# Designing a minibinder against an integrase-containing protein from Tanacetum cinerariifolium

The target is the protein annotated "Integrase, catalytic region, zinc finger, CCHC-type, peptidase aspartic, catalytic" from Tanacetum cinerariifolium, possibly just one domain of it.

Target sequence: MAIMAENFIAAGSKTRPPILEKGMYDSWKTRIVLYIRGKENGEMLKDSIDNGPYQFKQEIIVKYTDGITDICHPQRLKDLAGDDKLRYDSDIKVVNILLHGLLVDIYTLINHYQTAKQIWDRVNELMEGTEMTKKE

Starting binder, 78 residues: SSERLRELARRFRLSPELYERLAEEAREAAEEAPEEELEEALRRIAEVYFPFAEELAEGGGGVYADIAEILLEFVREQ

In silico complex, binder last:
Amino acid sequence: MAIMAENFIAAGSKTRPPILEKGMYDSWKTRIVLYIRGKENGEMLKDSIDNGPYQFKQEIIVKYTDGITDICHPQRLKDLAGDDKLRYDSDIKVVNILLHGLLVDIYTLINHYQTAKQIWDRVNELMEGTEMTKKE
Amino acid sequence: SSERLRELARRFRLSPELYERLAEEAREAAEEAPEEELEEALRRIAEVYFPFAEELAEGGGGVYADIAEILLEFVREQ
């Protein structure tokens, strides 16, 4: 596999997430939301930012091998199917989208946050503080 | 291999937490998928964790198969 950043730069980045540029926070915020909503399952991706990650269910009910007896246990990764799996995958995809849209110095300040909501809120907090200072 | 997977994760800025989730999901796939379905399962995992791979790879085609091969090597070394 060849990951050739130089060729990609020369061809442009039409499908890459918008990169946050200094002084362009309001524009970046709008552009990255539009980018996210344009992706497959975009509303689900946006939900990860607005409302946080898929939360594993504390109990799921499945049938025992007899097909009759109900068994309850906490939902595990291997139990994810259908929309639950899509929601879990969406959390991962949108975290990647946000982190790739950040400059390296901002990335290093926030790369320990685990969820899209945490990353989004922290970036907003950092950038809104900077913009408040500039407007003063 | 672990080395190849770590290099891939670095290039795509996969956070330490996402790296651990990727590793867990790959190992689980290796435990649960039939041998003939494992490469396809790993390919689908790669599409989730490396959503920009086609845009970053020159040519684009086959990149997820290449990533799936790296994941396959990783799990077989476990």

Every structure here, and every verdict on binding, was computed by a structure prediction model; nothing was measured in the lab.

## 1. R to V at position 11

Engagement of the target by the R to V variant at position 11 was predicted to wane, so the starting design remained the best design so far. R11 sat in the binder's first helix and made no lasting contact with the target, so there was no lost interaction to blame. The model could not settle on a reliable placement for the variant, and the contacts don't explain why.

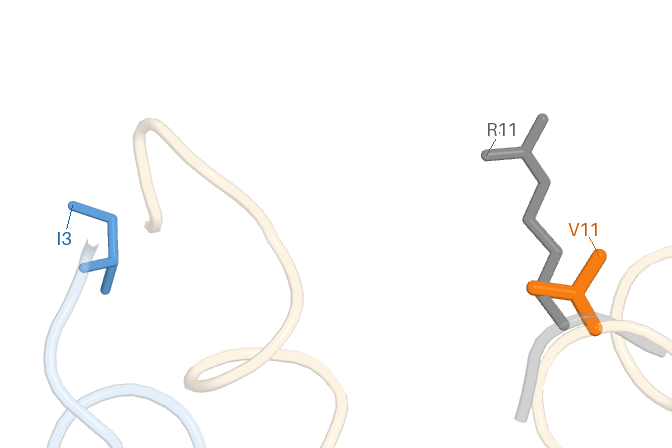
Close-up of R to V at position 11, with the old side chain in gray, the new one in orange and target residue I3 in blue. In every panel, a dashed line is a polar contact in that particular model; the text goes by what most predictions agree on, which may be fewer bonds.

## 2. E to A at position 32

If the binder takes on A in place of E at position 32, its engagement with the target will likely be preserved. The variant came out about level, and the best design so far stayed as it was. E32, on the binder's second helix, only grazed the target's K78, and A32 had no lasting contact at all. The likely reason is that so light a touch contributed little in this pose, even though the two charges were opposite.

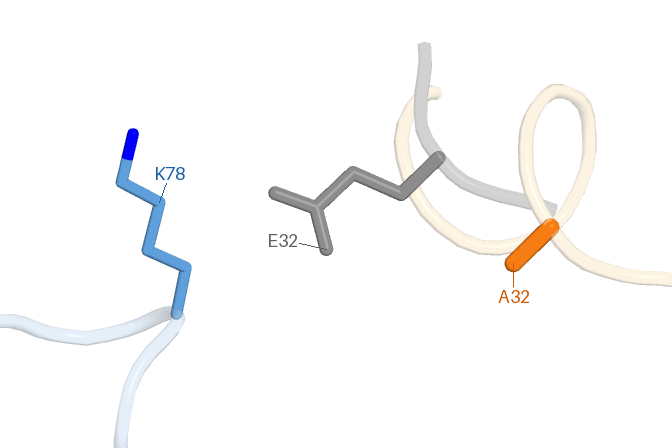
Close-up of E to A at position 32, with target residue K78.

## 3. E to D at position 25

For E to D at position 25, the predicted outcome was a loss of affinity, and the replacement was not kept. E25, on helix 2, formed a salt bridge with the target's K85 while sitting uncomfortably close to another acid, the target's D89. D keeps the negative charge on a shorter side chain, which probably made K85 harder to reach. That remains a guess, because the variant's own pose was too uncertain to read contacts from.

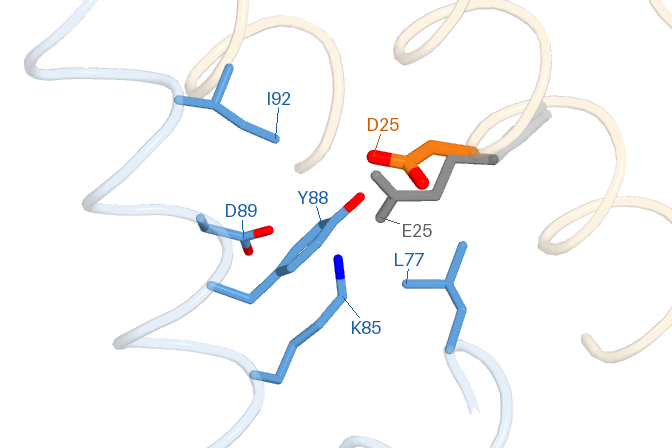
Close-up of E to D at position 25, with target residues L77, K85, Y88, D89 and I92.

## 4. R to G at position 13

Judged against the best design so far, the R to G variant at position 13 was predicted to have a looser hold on the target, and it was set aside. R13 lies in a loop of the binder, where its side chain hydrogen-bonded to the backbone of the target's L99 and L102. G has no side chain with which to make those bonds, and their loss plausibly accounts for the drop. The model gave no dependable pose for the variant.

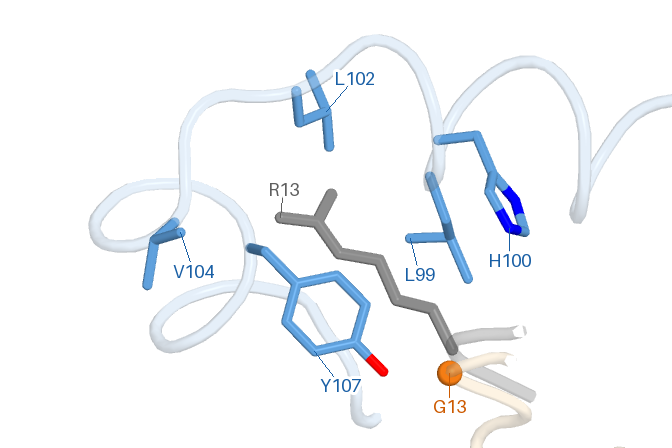
Close-up of R to G at position 13, with target residues L99, H100, L102, V104 and Y107.

## 5. E to F at position 28, Y to E at position 49, E to L at position 58

Of the two, the best design so far and the variant with these three replacements, the better predicted binder was the best design so far, by a wide margin. E28 had packed against the target's K78 from helix 2, and Y49 against the target's I92 from helix 3, while E58 had no steady contact. Putting a charged E where an aromatic ring had met greasy I92 looks unfavorable, but the three changes came together and the resulting pose was unreliable, so the blame can't be assigned.

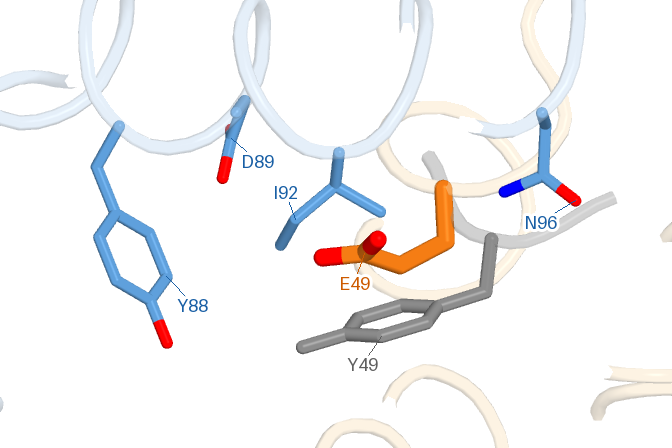
Close-up of Y to E at position 49, with the variant laid onto the earlier design's pose, and target residues Y88, D89, I92 and N96.

## 6. V to Q at position 48

Engagement of the target by the V to Q variant at position 48 was predicted to wane sharply, and the best design so far did not change. V48, on helix 3, had nestled against the target's D89, I92 and K93. Q is larger and polar, so it probably suits the space beside I92 less well than compact, hydrophobic V. Where Q48 would have ended up is unclear, since the model was not confident in the complex.

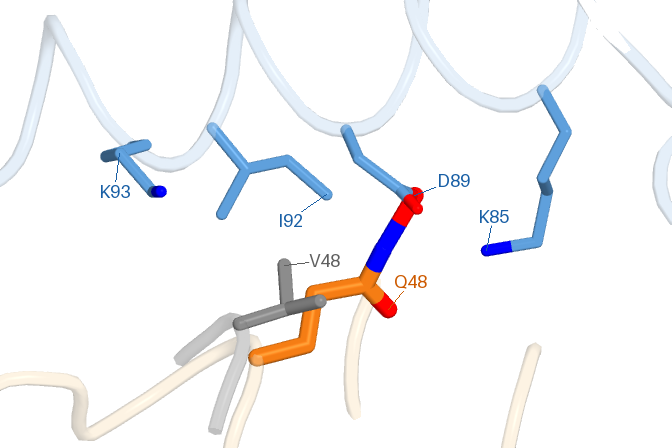
Close-up of V to Q at position 48, with target residues K85, D89, I92 and K93.

## 7. E to R at position 55

If the binder takes on R in place of E at position 55, its engagement with the target will likely be badly impaired. The replacement was not carried forward. E55, on helix 4, had hydrogen-bonded to the target's T15 and packed against it. T15 lies between two basic target residues, K14 and R16, so a positive charge here probably meets repulsion where a negative one was welcome. No trustworthy pose emerged to show the new contacts.

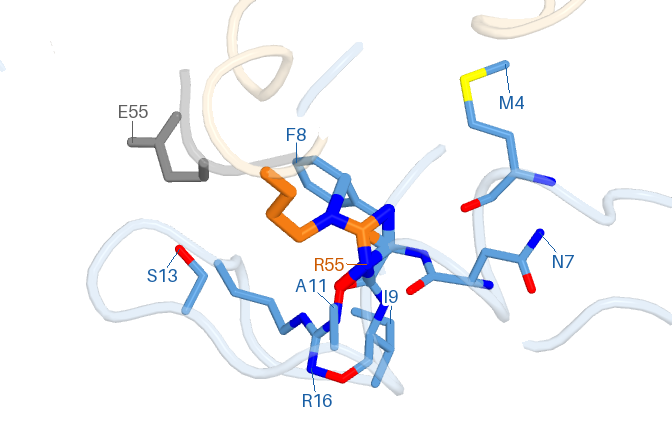
Close-up of E to R at position 55, with target residues M4, N7, F8, I9, A11, S13 and R16.

## 8. R to Y at position 13, F to Y at position 52, D to E at position 66

It seems that R to Y at position 13, F to Y at position 52 and D to E at position 66, when placed together in the best design so far, are unfavorable to predicted binding. The set was dropped. R13 had held the backbone of the target's L99 and L102, and F52, on helix 4, had packed on the target's P17, N96, I97 and H100; D66 had no steady contact. Y at position 13 lacks R's positive charge and may have given up those backbone bonds, but the pose was uncertain and no single change can be singled out.

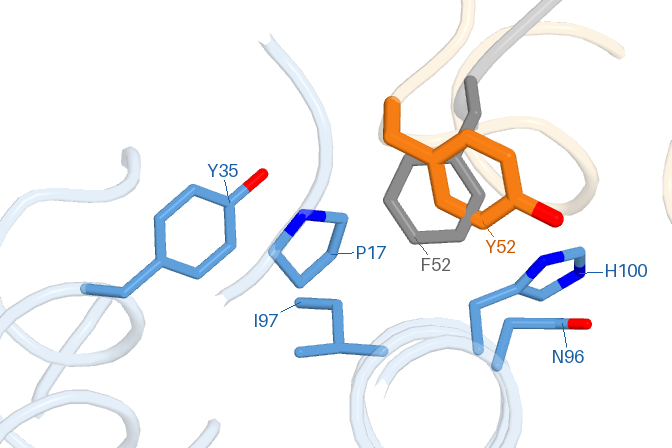
Close-up of F to Y at position 52, with target residues P17, Y35, N96, I97 and H100.

## 9. R to K at position 21, E to D at position 47, P to N at position 51

For R to K at position 21, E to D at position 47 and P to N at position 51, the predicted outcome was a large loss of affinity, and none of them was kept. R21 had lightly touched the target's Y88, I92 and Q114, E47 had brushed K93, and P51, in a loop, had packed on N96. The first two replacements preserve charge, so trading rigid P for flexible, polar N may have mattered most. With three changes at once and no dependable pose, that is only a suspicion.

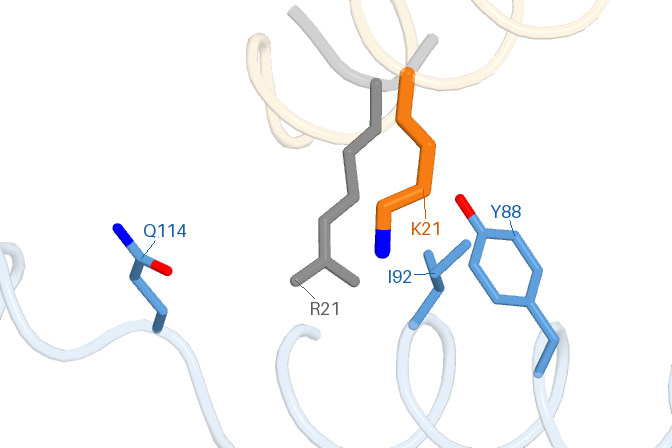
Close-up of R to K at position 21, with the variant laid onto the earlier design's pose, and target residues Y88, I92 and Q114.

## 10. E to K at position 55

Judged against the best design so far, the E to K variant at position 55 was predicted to have a much looser hold on the target, and it was rejected. The contacts at stake were again E55's hydrogen bond to the target's T15 and its packing there. K, like the R tried earlier, reverses the charge, and the same inference fits both: a basic side chain is poorly placed near the target's K14 and R16. Again, the model offered no firm pose.

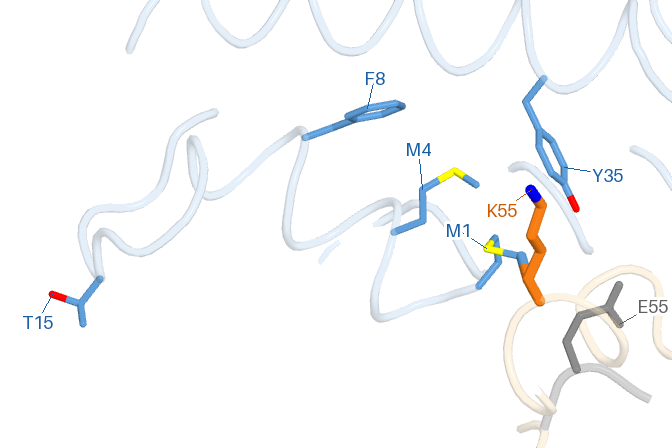
Close-up of E to K at position 55, with target residues M1, M4, F8, T15 and Y35.

## 11. L to E at position 56

Of the two, the best design so far and the L to E variant at position 56, the better predicted binder was the variant, and it became the new best design so far. L56, on helix 4, had only skimmed the target's R16. E56 packed on R16 and formed a salt bridge with it, a natural match of opposite charges that probably drove the gain. It outweighed two losses elsewhere: F12's backbone hydrogen bond to the target's H100, and E24's packing on L77.

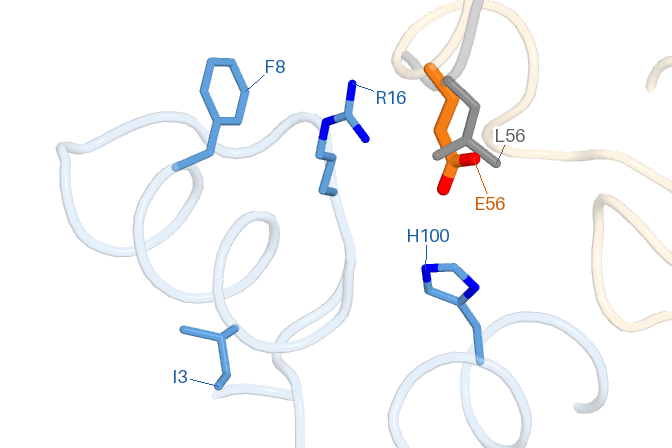
Close-up of L to E at position 56, with target residues I3, F8, R16 and H100.

## 12. L to Q at position 18

Engagement of the target by the L to Q variant at position 18 was predicted to wane, so the design carrying E56 stayed in place. L18, on helix 2, had packed on the target's I92 and V95. Q18 gave up that packing for a hydrogen bond to the target's N96, while E24 regained its contact with L77. One polar bond apparently did not make up for the lost hydrophobic contact in this setting.

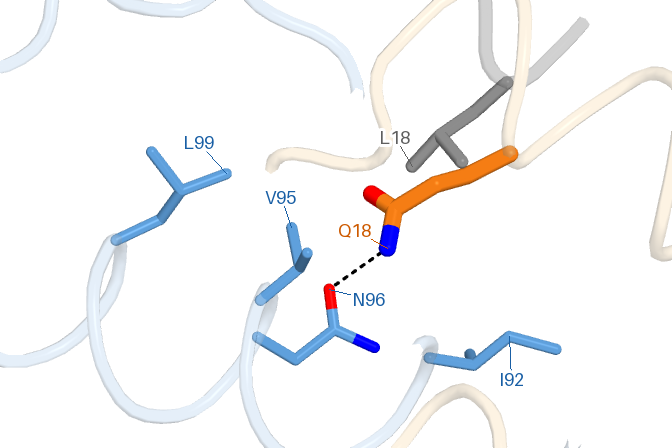
Close-up of L to Q at position 18, with target residues I92, V95, N96 and L99.

## 13. E to T at position 17, E to D at position 28, F to Y at position 52

If the binder takes on T at position 17, D at position 28 and Y at position 52, its engagement with the target will likely be greatly enhanced. All three joined E56 in the new best design so far. T17 still packed on the target's Q114, and D28 on K78. Y52 kept P17 and H100, gained T15 and let go of N96. Elsewhere, R13 bonded to the backbone of L99, P16 packed on N111 and R21 hydrogen-bonded to Y88, while E55 lost its packing on T15. The new contacts around R13, P16 and R21 may explain the gain, but nothing separates the three replacements.

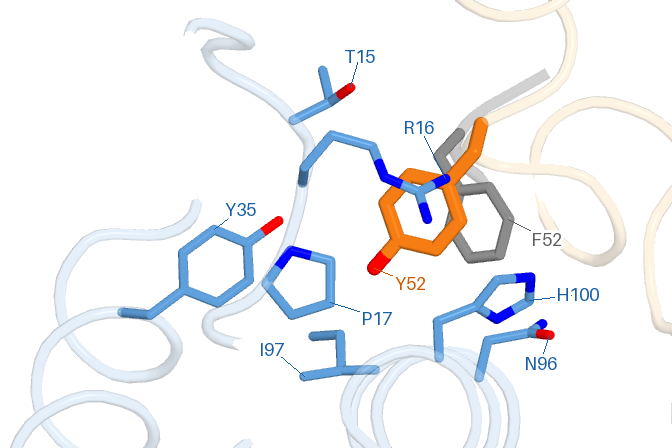
Close-up of F to Y at position 52, with target residues T15, R16, P17, Y35, N96, I97 and H100.

## 14. L to Q at position 18

It seems that L to Q at position 18, when placed in this newer best design so far, is favorable to predicted binding, and the replacement was carried forward. L18 had again been packing on the target's I92 and V95. This time Q18 held on to V95 and also packed on N96 while hydrogen-bonding to it. Keeping some packing alongside the polar bond may be why the same replacement now helped. P51 also gained K93 and I97, and Y52 regained N96, at the cost of R13's bond to L99, P16's contact with N111 and a salt bridge from R21 to D91.

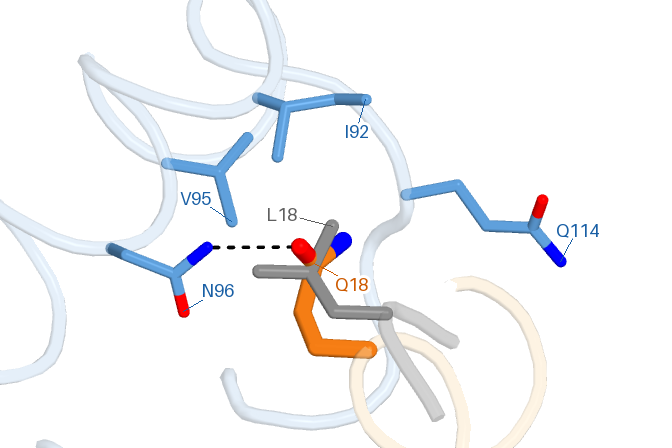
Close-up of L to Q at position 18, with target residues I92, V95, N96 and Q114.

## 15. F to E at position 12, R to Y at position 21, E to R at position 25

For F to E at position 12, R to Y at position 21 and E to R at position 25, the predicted outcome was a large loss of affinity, and the best design so far was unchanged. E12 made a backbone hydrogen bond to the target's H100, which F12 had barely touched. Y21 exchanged R21's bond to Y88 and packing on I92 for a bond to Q114. R25 paired with D89 but now crowded K85, its former partner's like-charged replacement for a problem E25 had with D89. E55 also lost Y35, and E56 lost its bond to H100. The scattered losses probably outweighed the gains, though the three changes can't be separated.

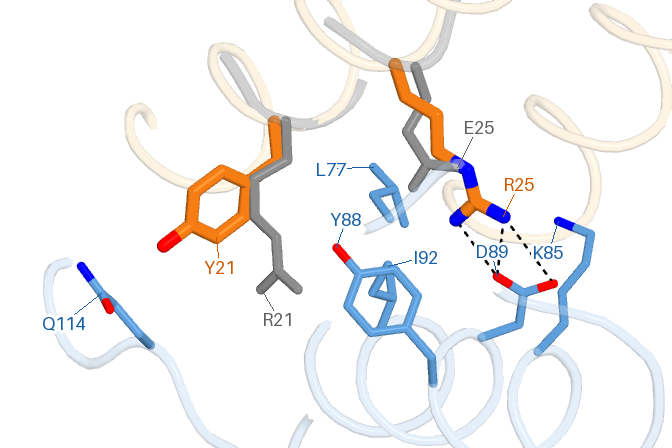
Close-up of E to R at position 25 and R to Y at position 21, with target residues L77, K85, Y88, D89, I92 and Q114.

## 16. Q to N at position 18

Judged against the best design so far, the Q to N variant at position 18 was predicted to have a looser hold on the target, and Q18 was retained. Q18 had packed on the target's V95 and N96 and hydrogen-bonded to N96; N18 packed only on I92. N carries the same amide on a shorter side chain, so it probably falls short of N96. E55's contacts with Y35 and P51's with I97 vanished too, despite new ones from R13 to the L99 backbone, R21 to Y88 and E24 to L77.

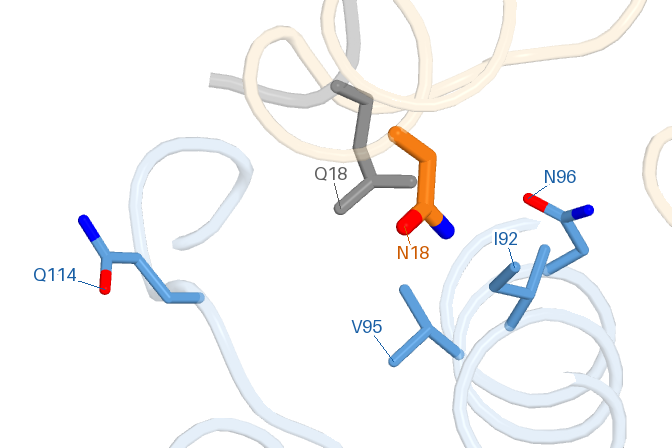
Close-up of Q to N at position 18, with target residues I92, V95, N96 and Q114.

## 17. F to L at position 12, R to Q at position 21, D to L at position 28

Of the two, the best design so far and the variant with these three replacements, the better predicted binder was the best design so far, by a wide margin. L12 lost F12's faint touch on the target's H100. Q21 only brushed Y88 and I92, where R21 had bonded to the first and packed on the second. L28 did pack on L77 and K78, and Y49 gained a backbone bond to N96, but E32's salt bridge with K78 and E55's packing on Y35 disappeared. Weaker polar and charged contacts are a plausible cause, shared among three changes.

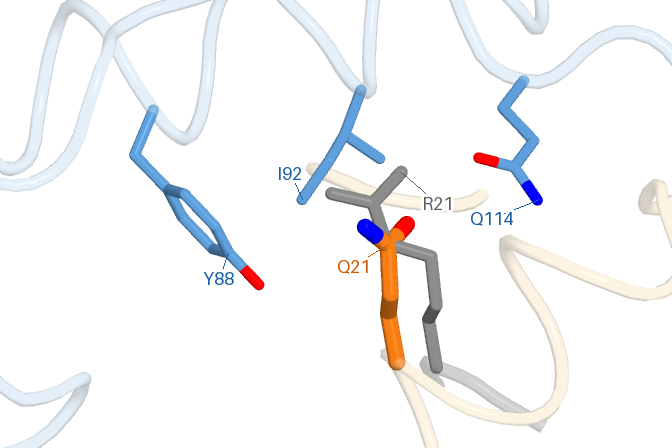
Close-up of R to Q at position 21, with target residues Y88, I92 and Q114.

## 18. Y to L at position 52

Engagement of the target by the Y to L variant at position 52 was predicted to wane sharply, and Y52 stayed. Y52 had packed on the target's P17, N96 and H100; L52 kept P17 and H100 but lost N96. The whole binder also shifted: Q18 stopped packing on N96, and R21 lost both Y88 and I92. New contacts from R13, T17 and E24 did not compensate. L has no aromatic ring, which probably leaves this spot less well filled.

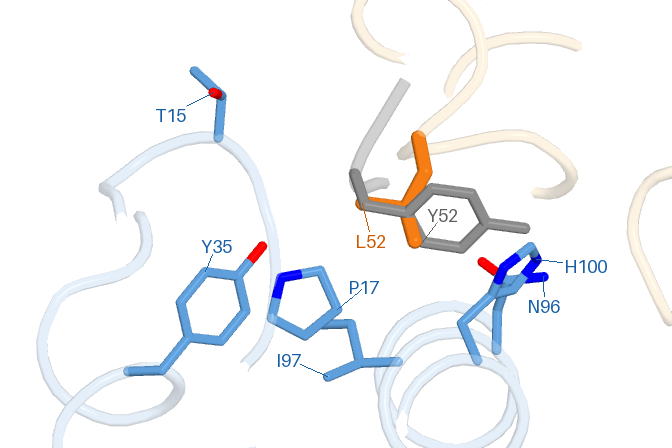
Close-up of Y to L at position 52, with target residues T15, P17, Y35, N96, I97 and H100.

## The best design overall

The best design overall was the variant from trial 14, carrying T17, Q18, D28, Y52 and E56. It was predicted to bind far better than the starting design.

Final binder: SSERLRELARRFRLSPTQYERLAEEARDAAEEAPEEELEEALRRIAEVYFPYAEEEAEGGGGVYADIAEILLEFVREQ

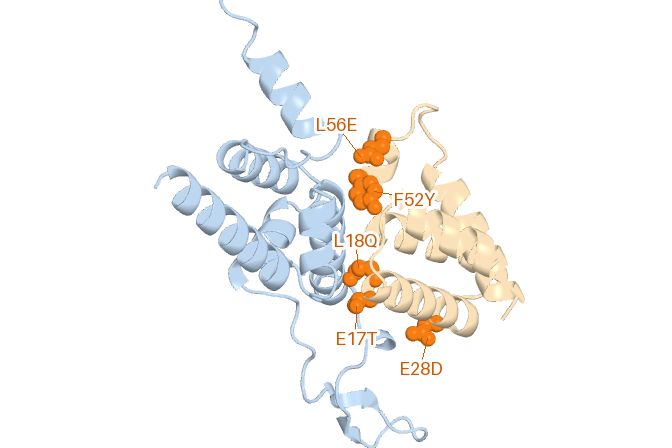
The whole final complex, with the target in pale blue, the binder in pale orange and the side chains that differ from the start as orange spheres.

## What this target wants from a binder

The predictions favor acids on helix 4, facing the target's basic stretch. E56 meets R16 and H100, and E55 reaches T15, Y35 and K39; both basic replacements at position 55 fared far worse. Next to them, position 52 favors an aromatic ring against P17, N96 and H100. L was much worse there, while Y's own share of the gain over F was never isolated.

In the middle of the interface, a small hydrophobic V at position 48 suits I92 and its neighbors, and polar Q does not. Position 18 favors Q, long enough to reach N96 while packing on V95, but only in the later background; N was too short a substitute.

On the rest of helix 2, E25 is best left as E, facing K85, since even D was predicted to be worse. R21 is worth keeping for Y88 and I92, though every replacement there was tested in company. The same doubt covers position 28, where D appeared in a successful set and F and L in failed ones. In the loop before that helix, R13 earns its place by bonding to the target's backbone, and removing its side chain was costly.

What to avoid, then, is positive charge facing K14 and R16, polar groups against I92, and shortened side chains where reach matters.